Designing a minibinder for a Flavobacteriaceae N-acetyltransferase

This site on a Flavobacteriaceae N-acetyltransferase mixes aromatic and aliphatic side chains with charged groups and loop backbone. A binder must cover the greasy parts without stripping water from polar groups that it cannot partner.

Target sequence: MNTNRLFFRNRTKELINKMLTYSTEEQMLFFGFSTKEQLISKLKRIKEALPKENVNYQIFDLIEKKNKIVIGSCGFHNWIKNHERSEIGYEIHKQYQNQGYMSEAIEKVINYGFQEMKLNRIEALIDPMNENSIRIITKYGFKQEGILRGHYKNNHEFEDSIMYSLLKSEYDFN

Starting binder, 65 residues: MLKKTEEELKQFDKAMEKFLEALREKGLGDKEEIAKEIGISPSAYYVFNELIKYDERFEEIFKNS

Structure prediction before any mutation:
């Protein structure tokens, strides 16, 4: 799976388990991180999720073709297979933001979600203050379903999330 | 981890060529172990392993095996 500027590396459970045995320097290179703080935060989330036996995610690391480095990730988590739905998530390193990379990745991953994962419904939960993410997902036809009030606790403050969704029947494969 | 310099890209490409030659000689067994034997780091291997899927030299090896 690739685009004009990106290769997609499947971040399988097996690959995660191998990566966890690497040195700190190799782990930072694996994710394309510039600081140990980025790595510590990522590893905490991975380790908290790892004990769960259900495979409920499909995540791709994004490799930028020219520089052959990892610049972010895009994929699915909270995959409820019997209801054919999953939540799309994505991140791009600051230096590569606002250059169309995330739109390029999201377009390919949405297609993968409907075609390969056989999803009926893709969900996105977005911070109301994240104007860039709102713009990106609405570009692909996601519809707002409501606001989840007090959805997350962050820095002793409660934050809302906007629920967006896209149905397979609404998606134009061309 | 920003952009690679031209020299860094040359070194990366040279390592890629070395990896492909090793695969040609030893076959498509354990690609990760072969990479390790020739000094390719784990993080570099998992970039190479995606790139070779679209490399004409690797396709030639695959078609002939």
């Amino acid at each position: 799976m690739n685009t004009n500027r990106l290769f997609f590396r499947n971040r399988t459970k097996e690959l995660i388990n191998k990566m966890l045995t690497y040195s700190t320097e190799e782990q930072m290179l694996f994710f394309g991180f510039s600081t140990k703080e980025q790595l510590i935060s990522k590893l905490k989330r991975i380790k908290e999720a790892l004990p769960k036996e259900n495979v409920n995610y499909q995540i791709f690391d994004l490799i930028e073709k020219k520089n052959k480095i990892v610049i972010g990730s895009c994929g699915f988590h909270n995959w409820i297979k019997n209801h054919e739905r999953s939540e799309i998530g994505y991140e791009i390193h600051k230096q590569y933001q606002n250059q169309g990379y995330m739109s390029e990745a999201i377009e390919k991953v949405i297609n993968y979600g409907f075609q390969e994962m056989k999803l009926n419904r893709i969900e996105a939960l977005i911070d109301p203050m994240n104007e860039n993410s709102i713009r990106i997902i609405t570009k692909y036809g996601f519809k707002q379903e409501g606001i989840l009030r007090g959805h997350y606790k962050n820095n002793h403050e409660f934050e809302d999330s906007i629920m967006y969704s896209l149905l397979k029947s609404e998606y134009d494969f061309n | 981890m920003l952009k690679k310099t031209e020299e860094e890209l040359k070194q990366f490409d040279k390592a890629m060529e070395k990896f492909l030659e090793a695969l040609r000689e030893k076959g498509l067994g354990d690609k990760e172990e072969i990479a390790k034997e020739i000094g390719i780091s784990p993080s570099a291997y998992y970039v190479f392993n995606e790139l070779i899927k679209y490399d004409e030299r690797f396709e030639e090896i695959f078609k002939n095996s």

All structures and binding effects here are computational predictions, not experimental measurements. The binder meets the target mainly through its N-terminal loop and helix 3. Mutations always refer to the binder, and each mutant is compared with the baseline, the best design so far.

Mutant 1. K4I with Y54I is predicted to impair binding severely. In the baseline, K4 bonds through its backbone to target N67 and rests on I69, while Y54 hydrogen-bonds to the backbone of target M1 and lies against N2 and F7. Isoleucine lacks both lysine's charge and tyrosine's hydroxyl. No reliable pose emerges, and either loss could be responsible.

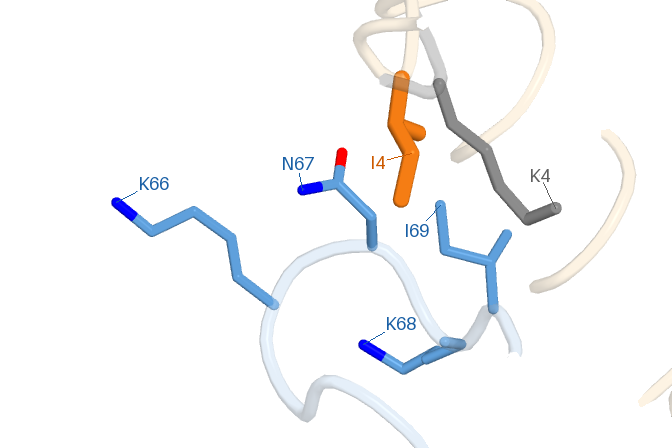
K4I overlaid on the baseline pose near target N67 and I69, with the old side chain gray, the new one orange and target residues blue. In every panel, a dashed line is a polar contact in that particular model; the description keeps to bonds found in a majority of the models.

Mutant 2. With K4T and D13G, the modelled interaction gets much weaker. Threonine has little of lysine's reach toward target I69. D13 only grazes target K68, but glycine could loosen helix 1. Without a dependable pose, both explanations remain conjecture.

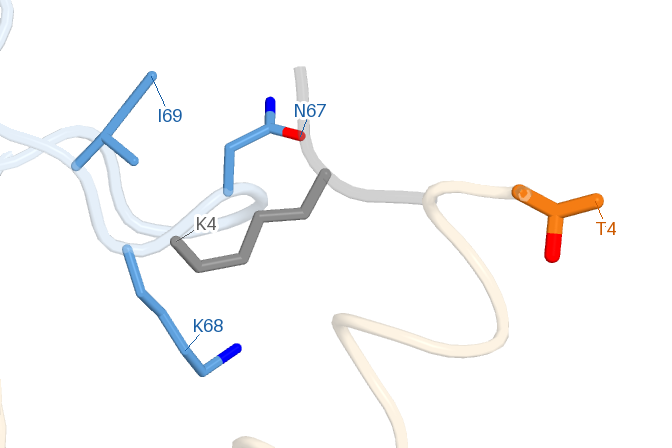
K4T on the baseline pose, beside target N67, K68 and I69.

Mutant 3. M1Y and E32Y decrease predicted affinity sharply, leaving the binder's placement uncertain. Binder M1 normally lies on target L29 and G32, where a rigid ring may fit poorly. Tyrosine at 32 also gives up the charge behind a salt bridge to target K18.

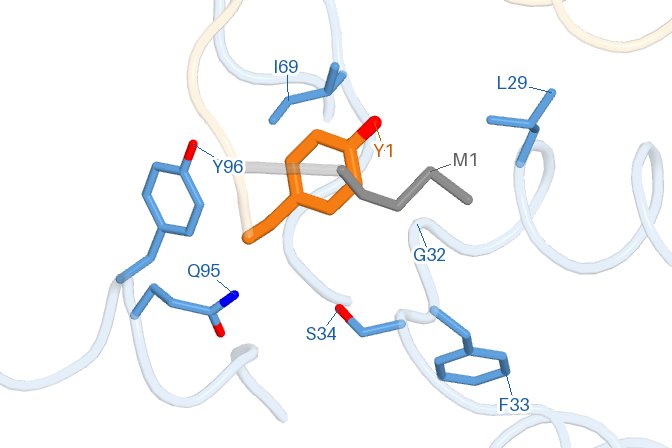
M1Y overlaid near target L29, G32 and F33.

Mutant 4. Combining P42S with E50G makes the modelled interaction far weaker. P42 sits against target Y22 and E26, and E50 against target R9 and I63. Both replacements offer less packing surface and add flexibility to helix 3, which may explain why no convincing complex forms.

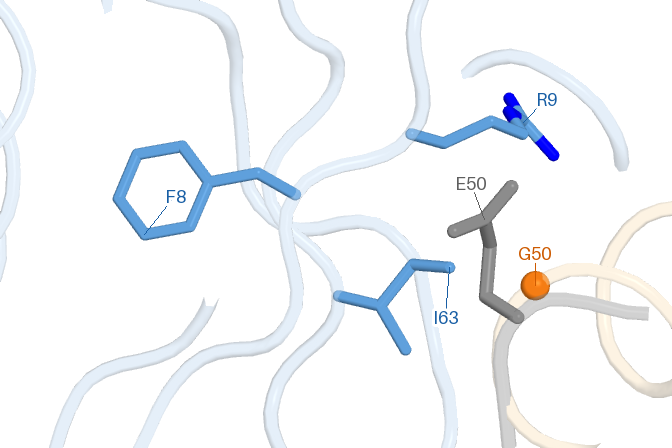
E50G on the baseline pose, with target F8, R9 and I63.

Mutant 5. For L9Y with S43F, predicted affinity decreases steeply. L9 touches target N67, while S43 hydrogen-bonds to target E26 and nestles against L29. Phenylalanine removes the hydroxyl and may crowd that spot, although the unresolved pose leaves the tyrosine under suspicion too.

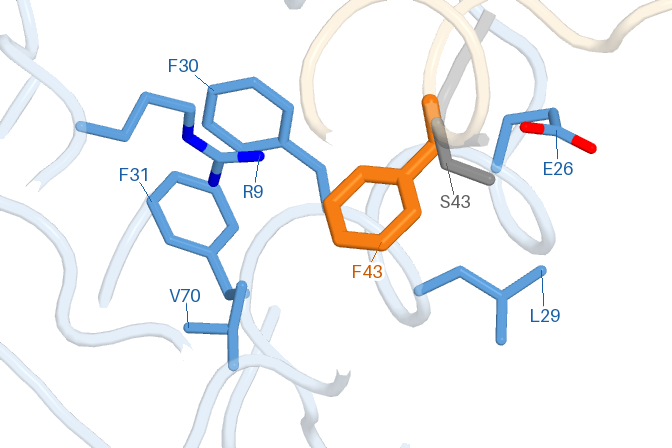
S43F overlaid among target E26, L29 and F30.

Mutant 6. M1I plus D13E is predicted to impair binding greatly, and no pose is trustworthy. Branched isoleucine may sit less easily than methionine on target L29 and G32, while glutamate merely lengthens an acid that skims target K68. These contacts do not readily explain so large an effect.

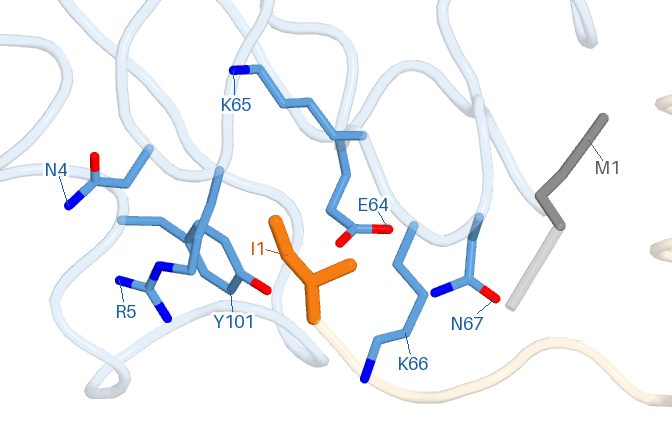
M1I on the baseline pose, shown with target K65, K66 and N67.

Mutant 7. With S41G and Y46L, the modelled interaction gets stronger. L46 gives up tyrosine's hydrogen bond to target K18 but keeps L15 and Y22 and adds F30, suggesting that leucine suits this hydrophobic patch. G41, like serine, only brushes target E26. Binder S43 gains hydrogen bonds to the target backbone at E26 and F30, and binder K4 gains one at N67. The credit cannot be divided, and both mutations enter the baseline.

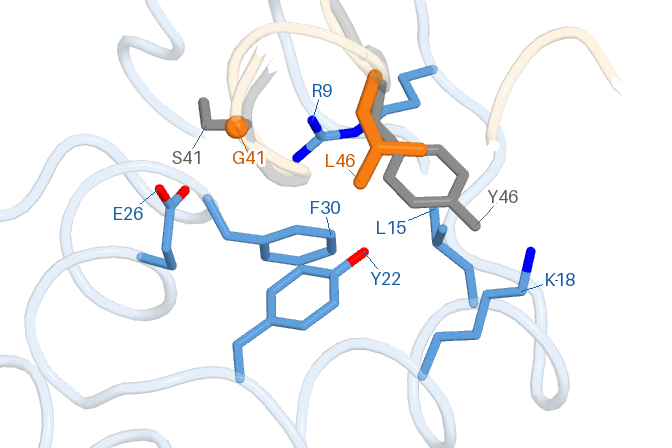
Y46L and S41G with target L15, K18, Y22, E26 and F30.

Mutant 8. K4R together with L51I is predicted to improve binding. Position 4 loses the bond from its own backbone to target N67, but arginine's side chain bonds to the backbone of both N67 and K68 and still lies on I69. Its several hydrogen-bond donors plausibly suit this loop edge. I51 retains leucine's contacts with target F7 and K68. Both mutations are carried forward.

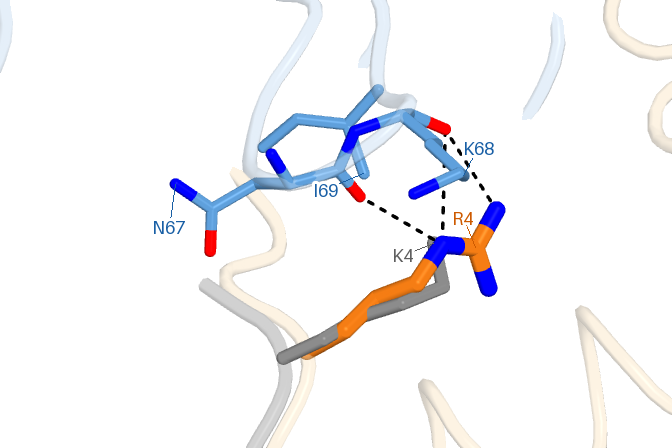
K4R beside target N67, K68 and I69.

Mutant 9. L9S and E32S decrease predicted affinity. Packing against target N67 disappears at position 9, as does the salt bridge to target K18 at position 32. Neither serine holds a lasting contact, probably because it is too short. The baseline stands.

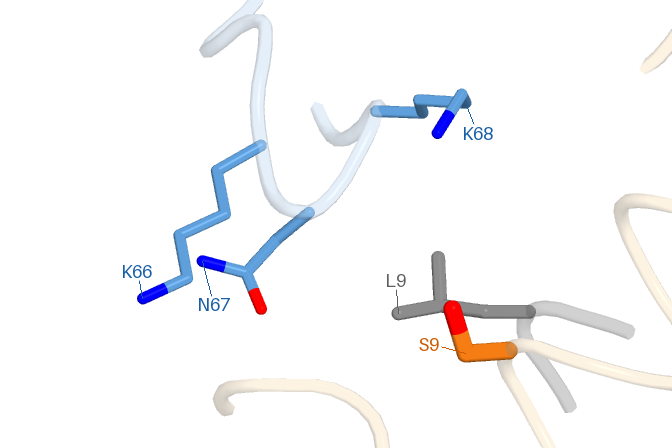
L9S near target K66, N67 and K68.

Mutant 10. The pair S43A and E50G makes the modelled interaction much weaker, with no credible pose. Alanine is small but lacks the hydroxyl that bonds to target E26 and F30, and glycine removes the side chain covering target R9 and I63. Since E50G also appears in mutant 4, serine's own contribution remains unclear.

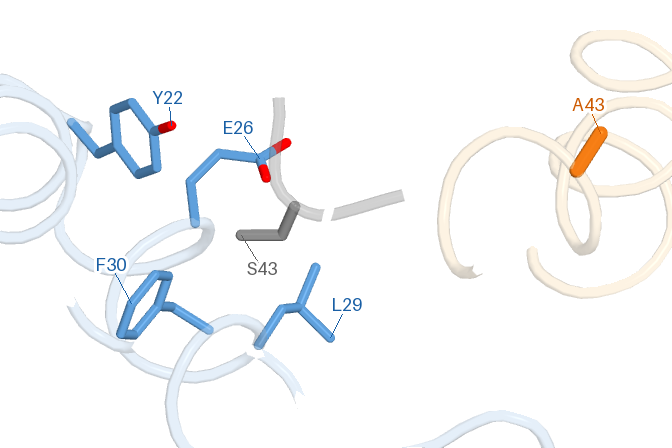
S43A overlaid near target E26, L29 and F30.

Mutant 11. M1A with E50D brings a large decrease in predicted affinity. By now, binder M1 makes backbone hydrogen bonds to target G32, F33 and S34. Alanine keeps only the S34 bond and touches target H93 and Y96 instead, suggesting that the side chain helps position the backbone. D50 preserves the charge and the contacts with target R9 and I63, though its shorter reach could still matter.

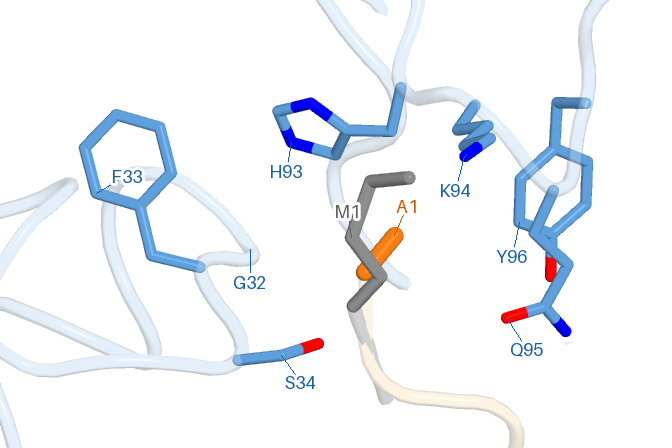
M1A with target G32, F33, S34, H93 and Y96.

Mutant 12. When M1S accompanies P42Y, the modelled interaction gets weaker. S1 loses all of methionine's backbone bonds and only glances off target S34 and I69. Y42 keeps target Y22 but trades E26 for K18 and M19. The larger ring apparently does not make up for what is lost.

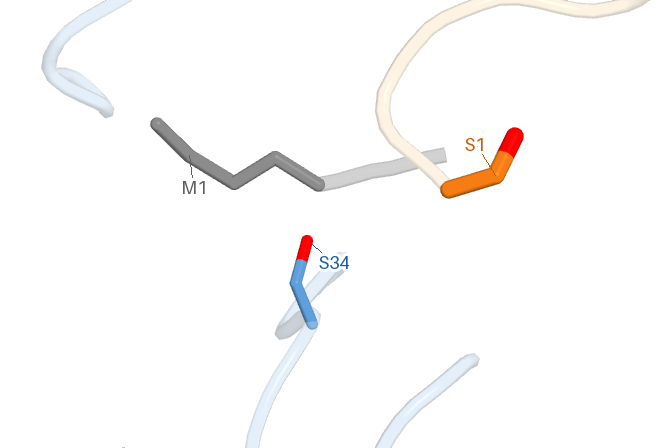
M1S near target S34, with the previous binder laid onto the new pose.

Mutant 13. A44T and V47I increase predicted affinity. I47 meets the same target residues as valine, I63 and K68, and its extra carbon may fill the space better. T44 lightly touches target E26 and L29, where alanine has no persistent contact. Binder R4 also gains packing on target K68, and binder S43 on target F30. The pair joins the baseline, with their separate effects unknown.

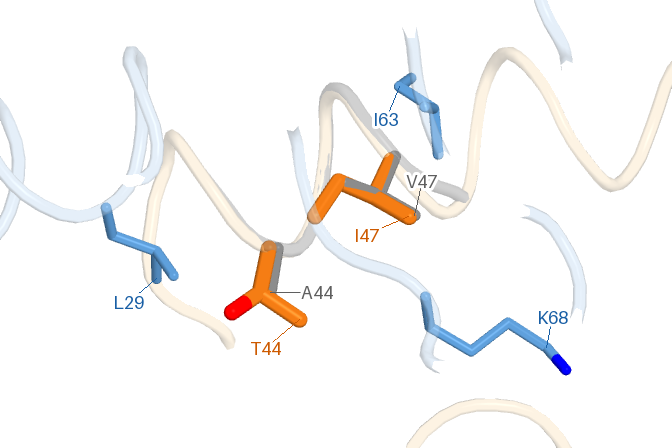
V47I and A44T with target L29, I63 and K68.

Mutant 14. L2I plus E50K is predicted to impair binding heavily. L2 rests on target Q95 and bonds through its backbone to Y96, an arrangement that isoleucine's branching could disturb. Lysine at 50 would bring a positive charge toward target R9. Repulsion is plausible, but there is no reliable pose to confirm it.

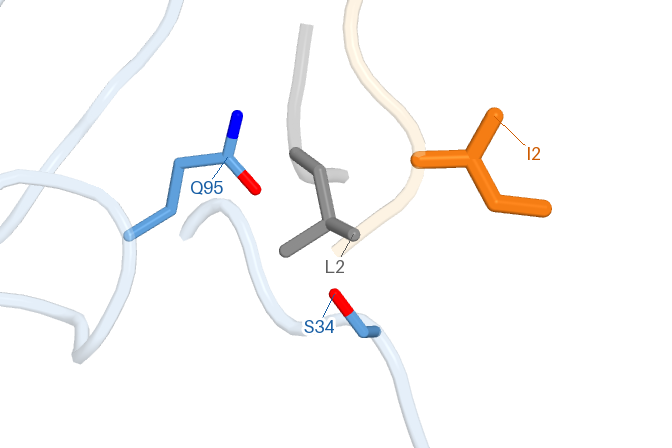
L2I overlaid near target S34 and Q95.

Mutant 15. With L2A and S43L, the modelled interaction gets far weaker, and the pose is again uncertain. Alanine offers little surface to target Q95. Leucine, like phenylalanine and alanine at position 43, cannot supply serine's side-chain hydrogen bonds around target E26 and F30.

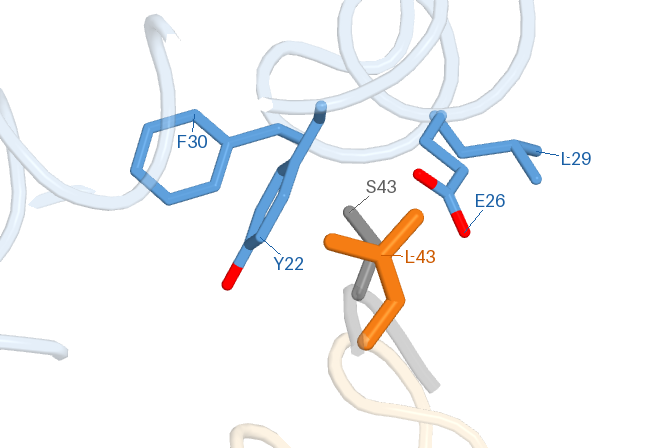
S43L among target Y22, E26, L29 and F30.

Mutant 16. F12Y with I51V decreases predicted affinity. Y12 lies on target K68 just as phenylalanine does. V51 keeps target F7 but loses K68, and binder R4 stops packing on K68 too, although it regains a backbone bond to target N67. Valine may be slightly too small to span the patch. Neither mutation is kept.

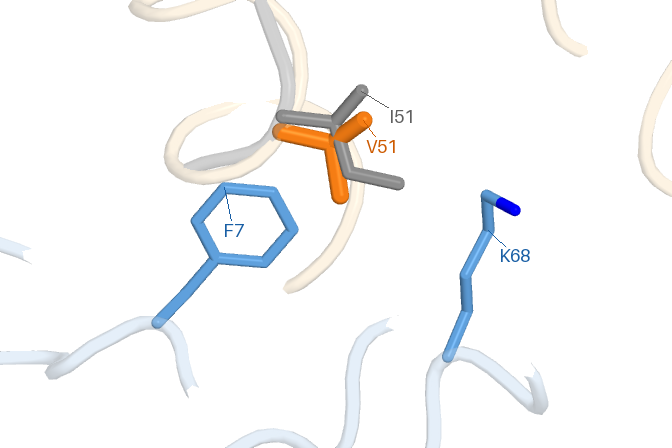
I51V beside target F7 and K68.

The best design is mutant 13, which carries K4R, S41G, A44T, Y46L, V47I and L51I. Its interface is modelled with confidence, and its predicted affinity is far higher than the starting binder's.

Final sequence: MLKRTEEELKQFDKAMEKFLEALREKGLGDKEEIAKEIGIGPSTYLIFNEIIKYDERFEEIFKNS

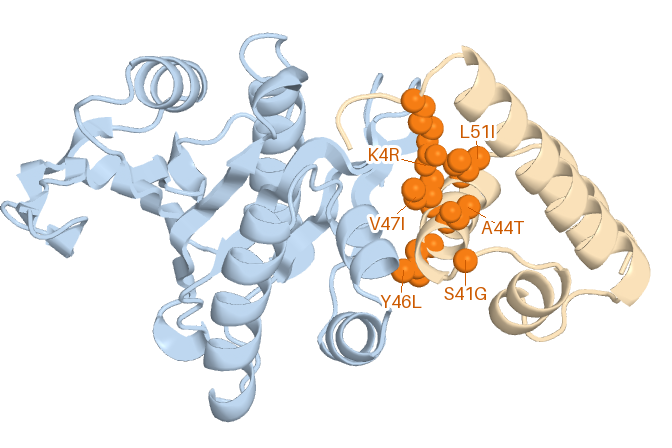
The final complex, with the target pale blue, the binder pale orange and side chains that differ from the start as orange spheres.

What does this target want? Because mutations come in pairs, each preference is an inference. Along helix 3, the predictions favor medium-sized aliphatic side chains: leucine at 46 for target L15, Y22 and F30, isoleucine at 47 for target I63 and K68, and isoleucine at 51 for target F7 and K68. Around these, they favor keeping proline at 42, serine at 43 to bond with target E26 and F30, glutamate at 50 against target R9 and I63, and tyrosine at 54.

At the N-terminus, the predictions favor methionine at 1 and leucine at 2, which bond to the target through their backbones, and arginine at 4 to engage the backbone of target N67 and K68. Binder L9, F12 and the salt-bridging E32 complete the interface. The models argue against removing the hydroxyl at 43, shortening or reversing the charge of E50, placing short, uncharged side chains at 4, replacing the first two residues, or shrinking the side chains at 9, 32 and 51.